Designing a minibinder against a bacterial DNA-binding HTH domain-containing protein

The surface this binder covers is a largely hydrophobic loop, the helices on either side of it, and a lysine-rich edge. It belongs to a bacterial DNA-binding helix-turn-helix (HTH) domain-containing protein.

Target sequence: MSKKKNIGRNHYQSISKKLFSENKINKEFEARLNLLTLEELISLKLENSAKLVNGKLFGFPIWKTSNLIFKDSLIKFALSATKSHKEAANLLGLTLQELKIFIRKYKVNEQLE

Starting binder, 89 residues in four helices: GMSKEEIKRRAEEILKKVNEMGDDFDELADAAAELLKLNIKYARAEIKEKNGVDDDEELKEAVKRMILFLANIQDESFVEEILDKVLSS

Modelled complex:
Amino acid sequence: MSKKKNIGRNHYQSISKKLFSENKINKEFEARLNLLTLEELISLKLENSAKLVNGKLFGFPIWKTSNLIFKDSLIKFALSATKSHKEAANLLGLTLQELKIFIRKYKVNEQLE
Amino acid sequence: GMSKEEIKRRAEEILKKVNEMGDDFDELADAAAELLKLNIKYARAEIKEKNGVDDDEELKEAVKRMILFLANIQDESFVEEILDKVLSS
């Protein structure tokens, strides 16, 4: 018999709380962030990041590895925004079993509050 | 070592394999680690061509920029896994 630990066990820290505690964002940053679509934010971050290597990085598998990052972010968001794994799965359009598989597959870190 | 052309050819082979992989964390980290090592070898070759000699400080700066790029666009645990694989080889 599986343990019923999902209710009241959703203990992922809000990403905004984490980033505030690390002094990486403030309220003005969040306000500016809301002016961007998700596509604009991702594209801008990639563009700014690419300046670090200025055309000197070749052959890195960004296309494939982006799934790791985006799915990890989606799962962490859903876990921080809901009170149970079942609710998180519903938010993402997944079954509970699929969510459990993807948490392991994408190495989503657990963070206790 | 490898010539710049051999490095690029090897990277292309690895990328072809990556396109056939699923989204498995460990398999993708293996491929990414090999590609990072090839990028470091390529940077060393370019620095030597430019300067006529190896320059470890310039290479270190190039590698720092590569790692910062990865840290900006990849999850921390994935970057840590890449680095562990590079350092253990």

In the starting design, binder I7, K8, A11, N39 and Y42 surround target F58, while binder A32, L70 and I82 meet target F60. Substitutions are always in the binder, and each variant is made from the current lead, the best design so far. All structures and outcomes here come from computation rather than measurement.

Variant 1. R65E and F69A alter helix 3, where R65 hydrogen-bonds to the backbone of target L52 and F69 lies across target S49, A50, L52, V53, L57 and I62. Introduced into the starting design, they produce no net change in predicted binding and are not kept. A69 reaches only target V53 and L57, while E65 forms a salt bridge with target K56, which may offset the lost packing.

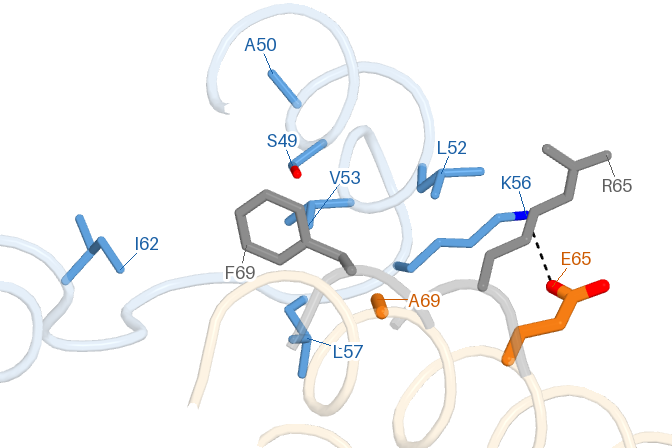
R65E and F69A beside target L52, V53, K56 and L57, with old side chains gray, new ones orange and target residues blue. In every panel, a dashed line is a polar contact in that particular model; only those that persist from model to model count as bonds in the text.

Variant 2. L35Q replaces a helix 2 leucine resting against target G59 and P61, and M66E a helix 3 methionine grazing target V53 and L57. Predicted affinity decreases sharply relative to the current lead. No reliable bound arrangement emerges. Polar groups are costly to strip of water, so either substitution could be a poor match for this hydrophobic loop.

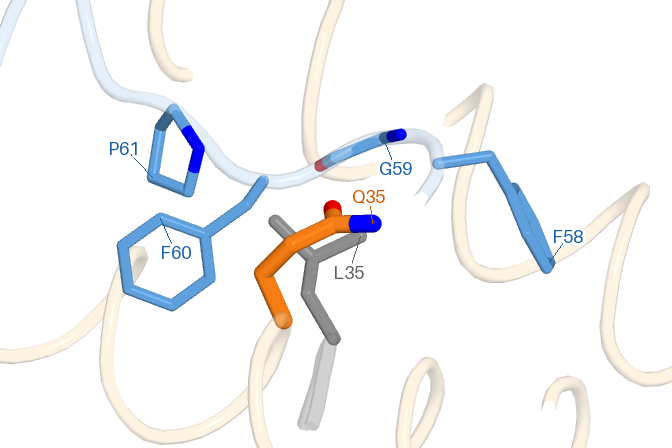
L35Q, overlaid on the earlier design's pose, beside target F58, G59, F60 and P61.

Variant 3. L35R and M66R change the same positions, joined by N19S and E46I, whose original residues lightly touch target K64 and K56, respectively. Together they greatly destabilize the modelled complex. The binder cannot be placed with confidence. Position 35 may need a nonpolar side chain, although neither variant separates it from position 66.

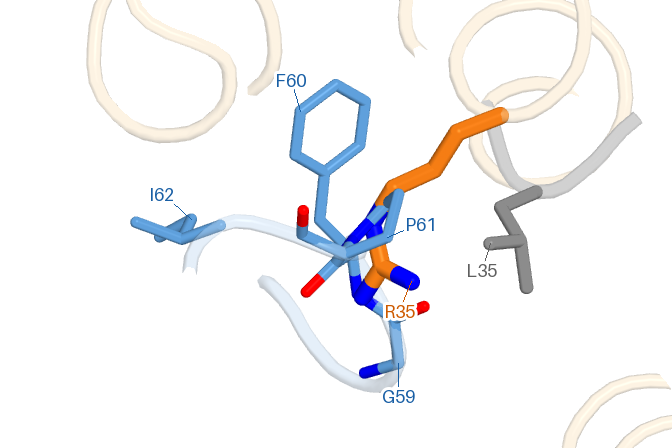
L35R, overlaid on the earlier design's pose, beside target G59, F60, P61 and I62.

Variant 4. G22D adds an acid to the loop after helix 1, where glycine just reaches target K64. In this variant the predicted interaction is preserved, and the lead stays as it is. Binder D22 pairs with target K105 and binder D23 with target K64, but D23 loses its hydrogen bond and packing with target Y106. The gains and losses plausibly cancel.

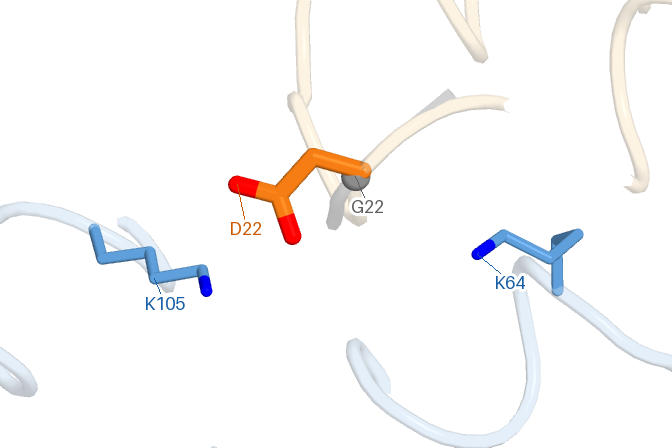
G22D with target K64 and K105.

Variant 5. N51Y changes a helix 2 residue that has no steady contact with the target. The variant's predicted affinity rises above that of the current lead, and Y51 is carried forward. The tyrosine makes no steady contact either, though binder L35 now meets target F60 and binder N72 hydrogen-bonds to target K45. The effect appears indirect, and the contacts do not reveal its cause.

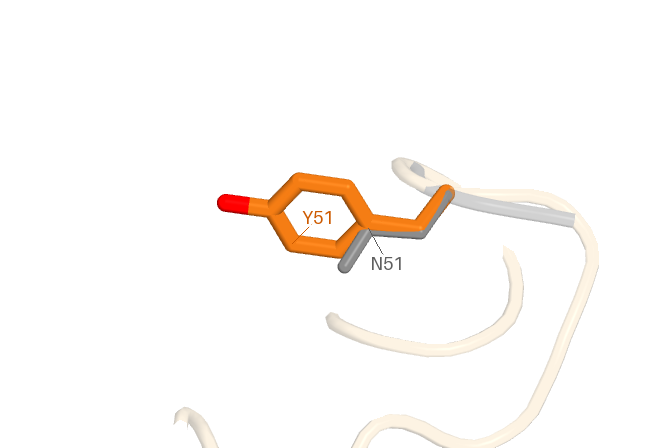
N51Y, with no target residue near enough to draw.

Variant 6. N39F replaces a helix 2 asparagine that lies against target L57 and F58 and hydrogen-bonds to the F58 backbone. Predicted binding is far worse than that of the current lead. F39 still touches target F58, but the hydrogen bond is gone, and binder L35 loses target G59. Even a hydrophobic loop has polar backbone groups, and satisfying one seems to matter more here than adding a ring.

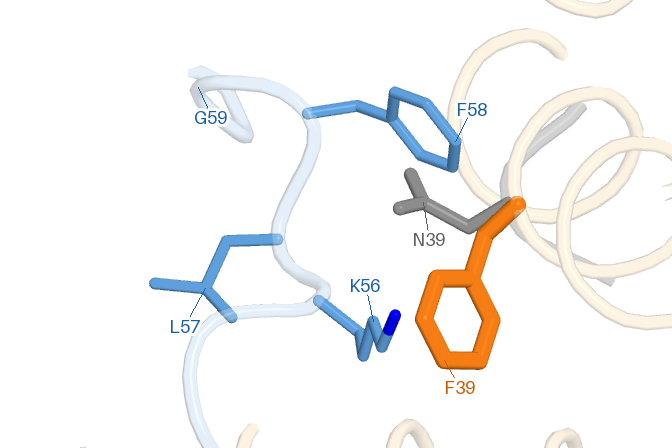
N39F with target K56, L57, F58 and G59.

Variant 7. R65Y and L68F put aromatic rings on helix 3, where R65 now only brushes target L52 and V53, and binder L68 sits against target L52. Introduced into the current lead, they produce a large loss in predicted binding. Y65 settles onto target L52, while F68 scarcely reaches it. The rings may compete for space, but such modest contact changes hardly explain the size of the loss.

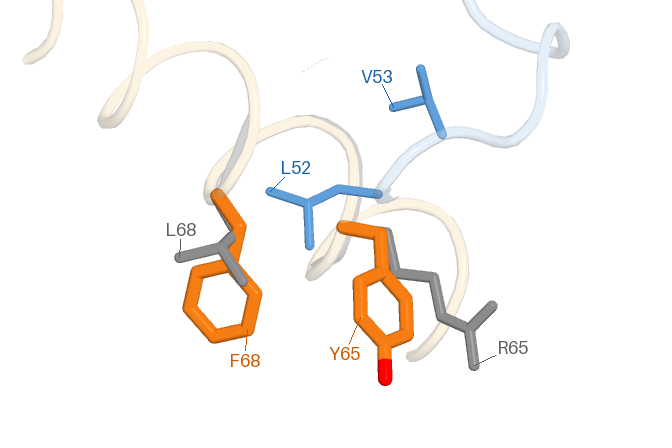
R65Y and L68F with target L52 and V53.

Variant 8. V18P replaces a helix 1 valine in contact with target P61 and K64. Computed affinity decreases steeply relative to the current lead, and the binder finds no dependable placement. Proline lacks the backbone NH that helical hydrogen bonding requires, so it probably distorts the helix.

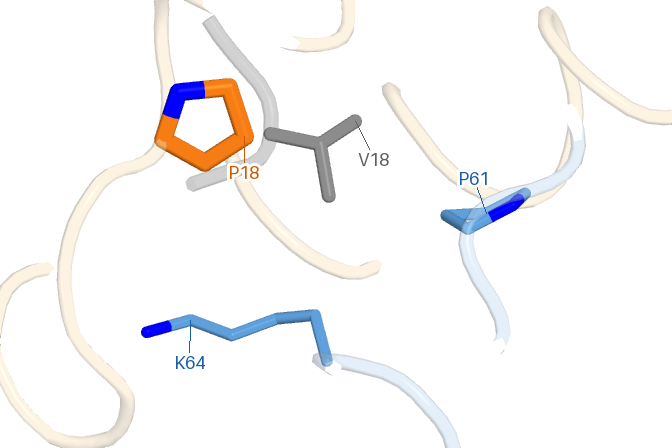
V18P, overlaid on the earlier design's pose, with target P61 and K64.

Variant 9. G22H returns to the loop glycine that grazes target K64. The substitution strongly destabilizes the predicted complex, leaving no trustworthy structure to inspect. Since aspartate is tolerated here, glycine itself is not essential. Histidine may be too bulky for the turn, and it offers no negative charge to the nearby target lysines.

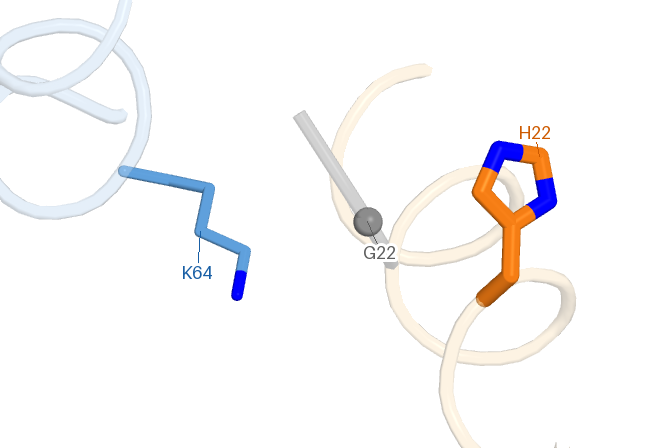
G22H, overlaid on the earlier design's pose, with target K64.

Variant 10. V18A, N19R, A32L and N72Q come together. V18 meets target P61 and K64, N19 brushes target W63 and K64, A32 rests on target F60 and P61, and N72 hydrogen-bonds to target K45. In this variant the modelled interaction is weakened. Q72 keeps the hydrogen bond and adds target S49 and L52, and L32 adds target T65. However, A18 loses target P61 and binder F78 loses target T65, so the added contacts may come at the expense of better ones.

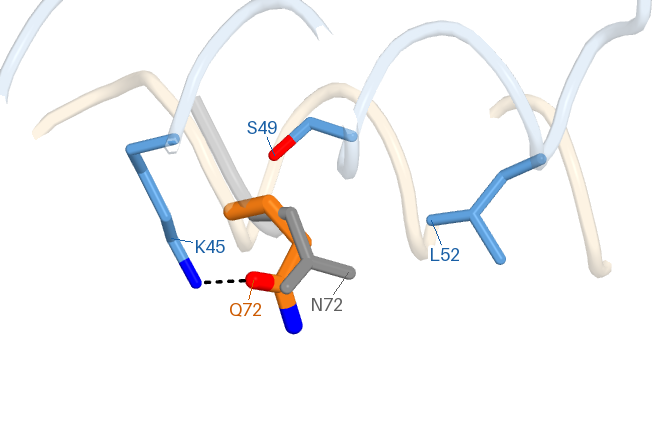
N72Q with target K45, S49 and L52.

Variant 11. A11Y enlarges a helix 1 alanine that sits against target F58. The variant's predicted affinity sinks below that of the current lead. Y11 contacts target G59 instead, and binder L35 loses target F60. A small residue here probably leaves the room that the target's F58 ring needs.

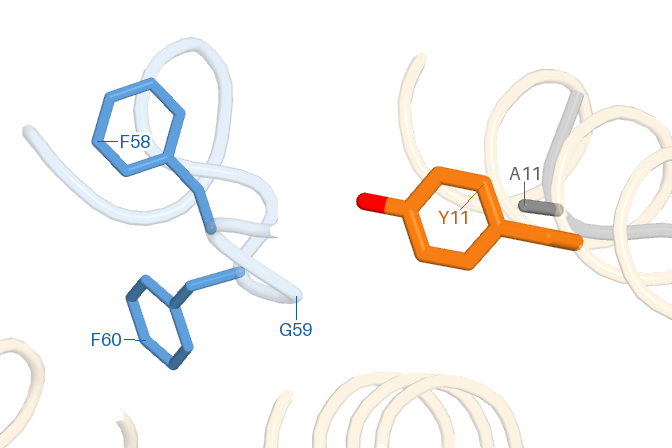
A11Y with target F58, G59 and F60.

Variant 12. The substitutions are V18T, N19F, R44K and D75S. V18 contacts target P61 and K64, N19 grazes target W63 and K64, and R44 has no steady target partner. Loop residue D75 pairs with target K76 but lies close to the like charge of target D72. The combination stabilizes the predicted complex, and all four are carried forward. S75 rests against target D72, while binder D23 gains a salt bridge to target K105 and binder S77 a hydrogen bond to the backbone of target K107. T18 and F19 make only light contact, and K44 nothing steady. Relief of charge repulsion is a plausible reason, though D75S is not tested alone.

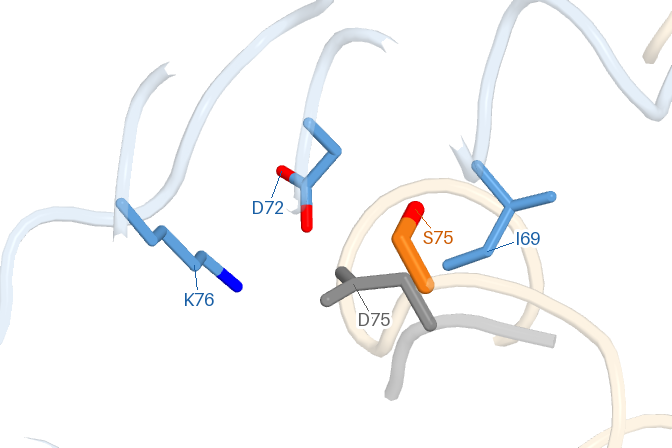
D75S with target I69, D72 and K76.

Variant 13. T18A, N39F, Y42N and S75P are combined. N39 and Y42 both hold target F58, T18 brushes target P61 and K64, and S75 touches target D72. The predicted interaction is greatly weakened. P75 adds target L68 and I69, and A18 reaches target F60, but binder positions 7, 8, 11, 39 and 42 all let go of target F58. Losing that pocket is the likely cause, consistent with the result for N39F alone.

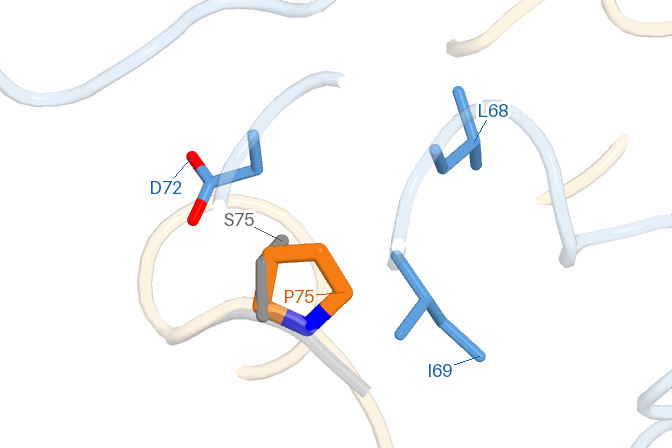
S75P with target L68, I69 and D72.

Variant 14. A32S changes a helix 2 alanine lying on target F60, and A62I a helix 3 alanine with no steady target contact. The variant's computed affinity rises above that of the current lead, and both are kept. S32 still meets target F60, now joined by binder L15, while I62 stays clear of the target. A subtle repacking of the helices is possible, but neither substitution can be credited alone.

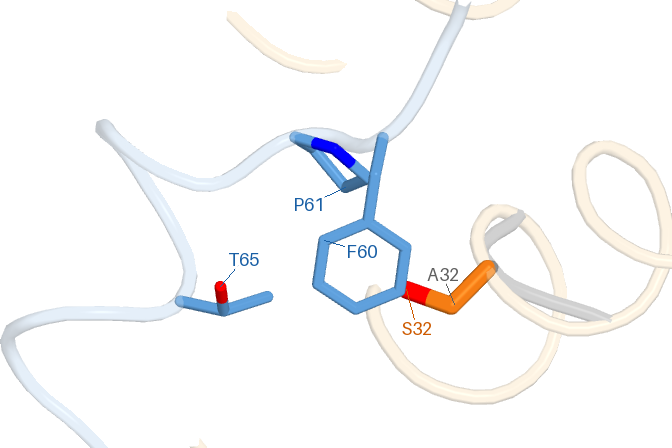
A32S with target F60, P61 and T65.

Variant 15. F25V, D26A, F69Y and E76Q are made together. F25 lies against target Y106 and K107, D26 forms a salt bridge with that lysine, F69 covers the patch around target V53, and E76 grazes target N109. Predicted binding is far worse than that of the current lead. Y69 keeps the same partners, but V25 makes only glancing contacts, and A26 and Q76 make no steady ones. A looser grip on the lysine-rich edge may be responsible, despite a new salt bridge from binder E81 to target K107.

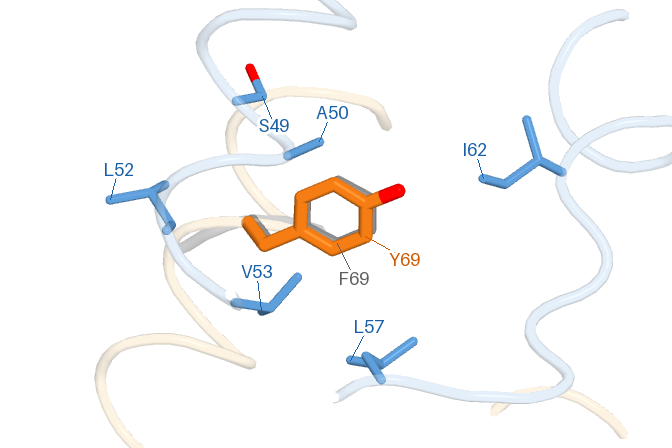
F69Y with target S49, A50, L52, V53, L57 and I62.

Variant 16. This variant carries F25L, L70D, E76N and S77E. F25 meets target Y106 and K107, L70 rests on target F60, E76 brushes target N109, and S77 hydrogen-bonds to the backbone of target K107. Introduced into the current lead, the set produces a large loss in predicted binding. L25 retains only target K107, E77 loses the hydrogen bond, and D70 places a charge against target F60. Burying that carboxylate is probably costly, though the other changes may contribute.

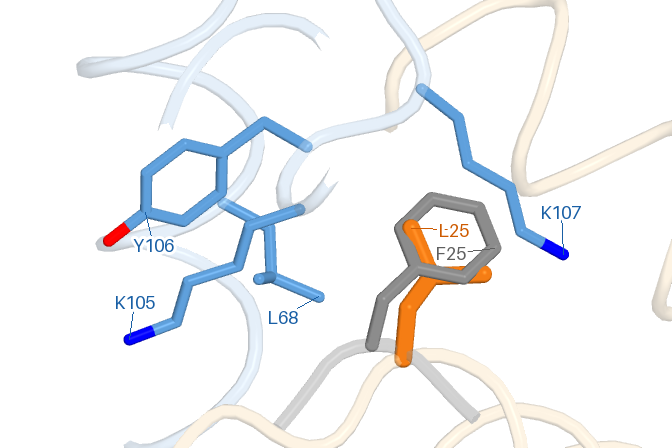
F25L with target L68, K105, Y106 and K107.

Variant 17. I7L, A11P, T18I and F19H all fall in helix 1, where I7 and A11 contact target F58, T18 now rests on target P61, and F19 grazes target K64. Predicted affinity decreases sharply relative to the current lead. With no reliable complex, there are no contacts to interpret. A proline within the helix is the main suspect, by analogy with V18P.

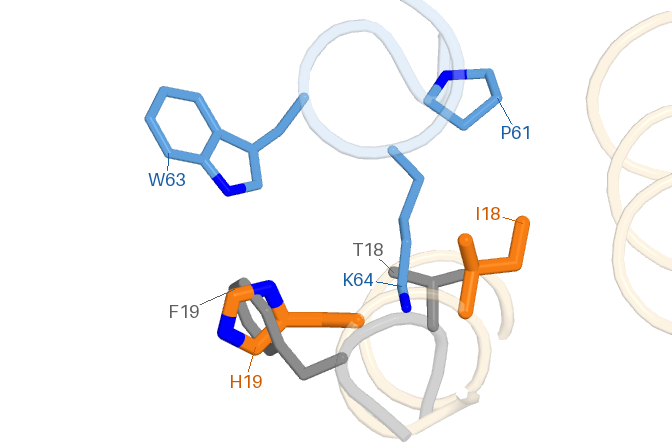
T18I and F19H, overlaid on the earlier design's pose, with target P61, W63 and K64.

Variant 18. A11H, F19I, D23E and L38N are combined. A11 contacts target F58, L38 just reaches it, and F19 brushes target K64. D23 hydrogen-bonds to target N67 and Y106 and pairs with target K105. The substitutions greatly destabilize the modelled complex. E23 keeps only target N67, H11 shifts to the backbone of target G59, and binder I7 loses target F58. New hydrogen bonds from H11 and the I19 backbone apparently cannot make up for the disturbed pocket and polar network.

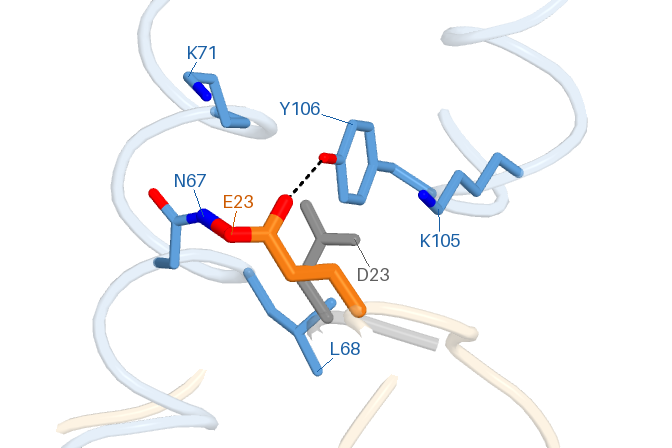
D23E with target N67, L68, K71, K105 and Y106.

The best design overall is variant 14, which carries V18T, N19F, A32S, R44K, N51Y, A62I and D75S. It is predicted to bind far better than the starting design, and its interface is modelled with confidence.

Final sequence: GMSKEEIKRRAEEILKKTFEMGDDFDELADASAELLKLNIKYAKAEIKEKYGVDDDEELKEIVKRMILFLANIQSESFVEEILDKVLSS

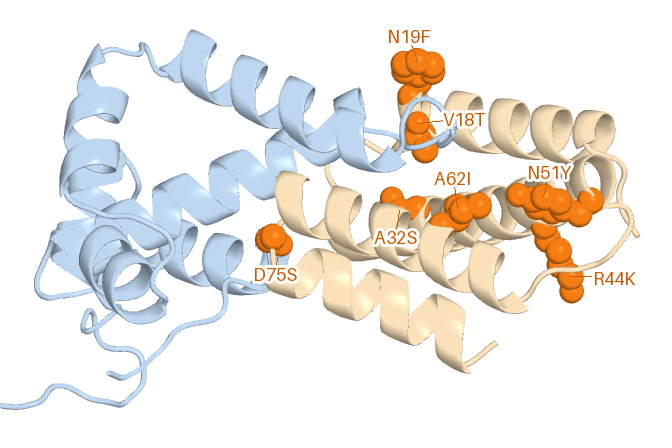
The whole final complex, with the target pale blue, the binder pale orange and side chains that differ from the start as orange spheres.

The predictions favor a binder that fits closely around the target loop from L57 to P61. Target F58 is enclosed by binder I7, K8, Y42, a small residue at position 11, and an asparagine at 39 that hydrogen-bonds to the loop's backbone. Target G59 to P61 are covered mainly by the nonpolar binder residues L15, L35, L70, I73 and I82, with a small side chain at 32. On the flanking helices, binder L28 and F78 meet target T65 and L68, and binder L68 and F69 meet target L52, although alanine at 69 is tolerated alongside R65E.

At the lysine-rich edge, the predictions favor aspartates at binder positions 23 and 26, an aromatic ring at 25, and a serine at 77 for the backbone of target K107. A small neutral residue at 75 appears to suit target D72. These preferences rest on combined substitutions and are therefore less certain. Positions without target contact also deserve attention, as N51Y shows.

The predictions disfavor proline in helix 1, large rings at binder positions 11, 22 and 39, and, more tentatively, polar or charged residues at 35, 66 and 70. In these models, extra contacts elsewhere do not repay a loosened hold on target F58.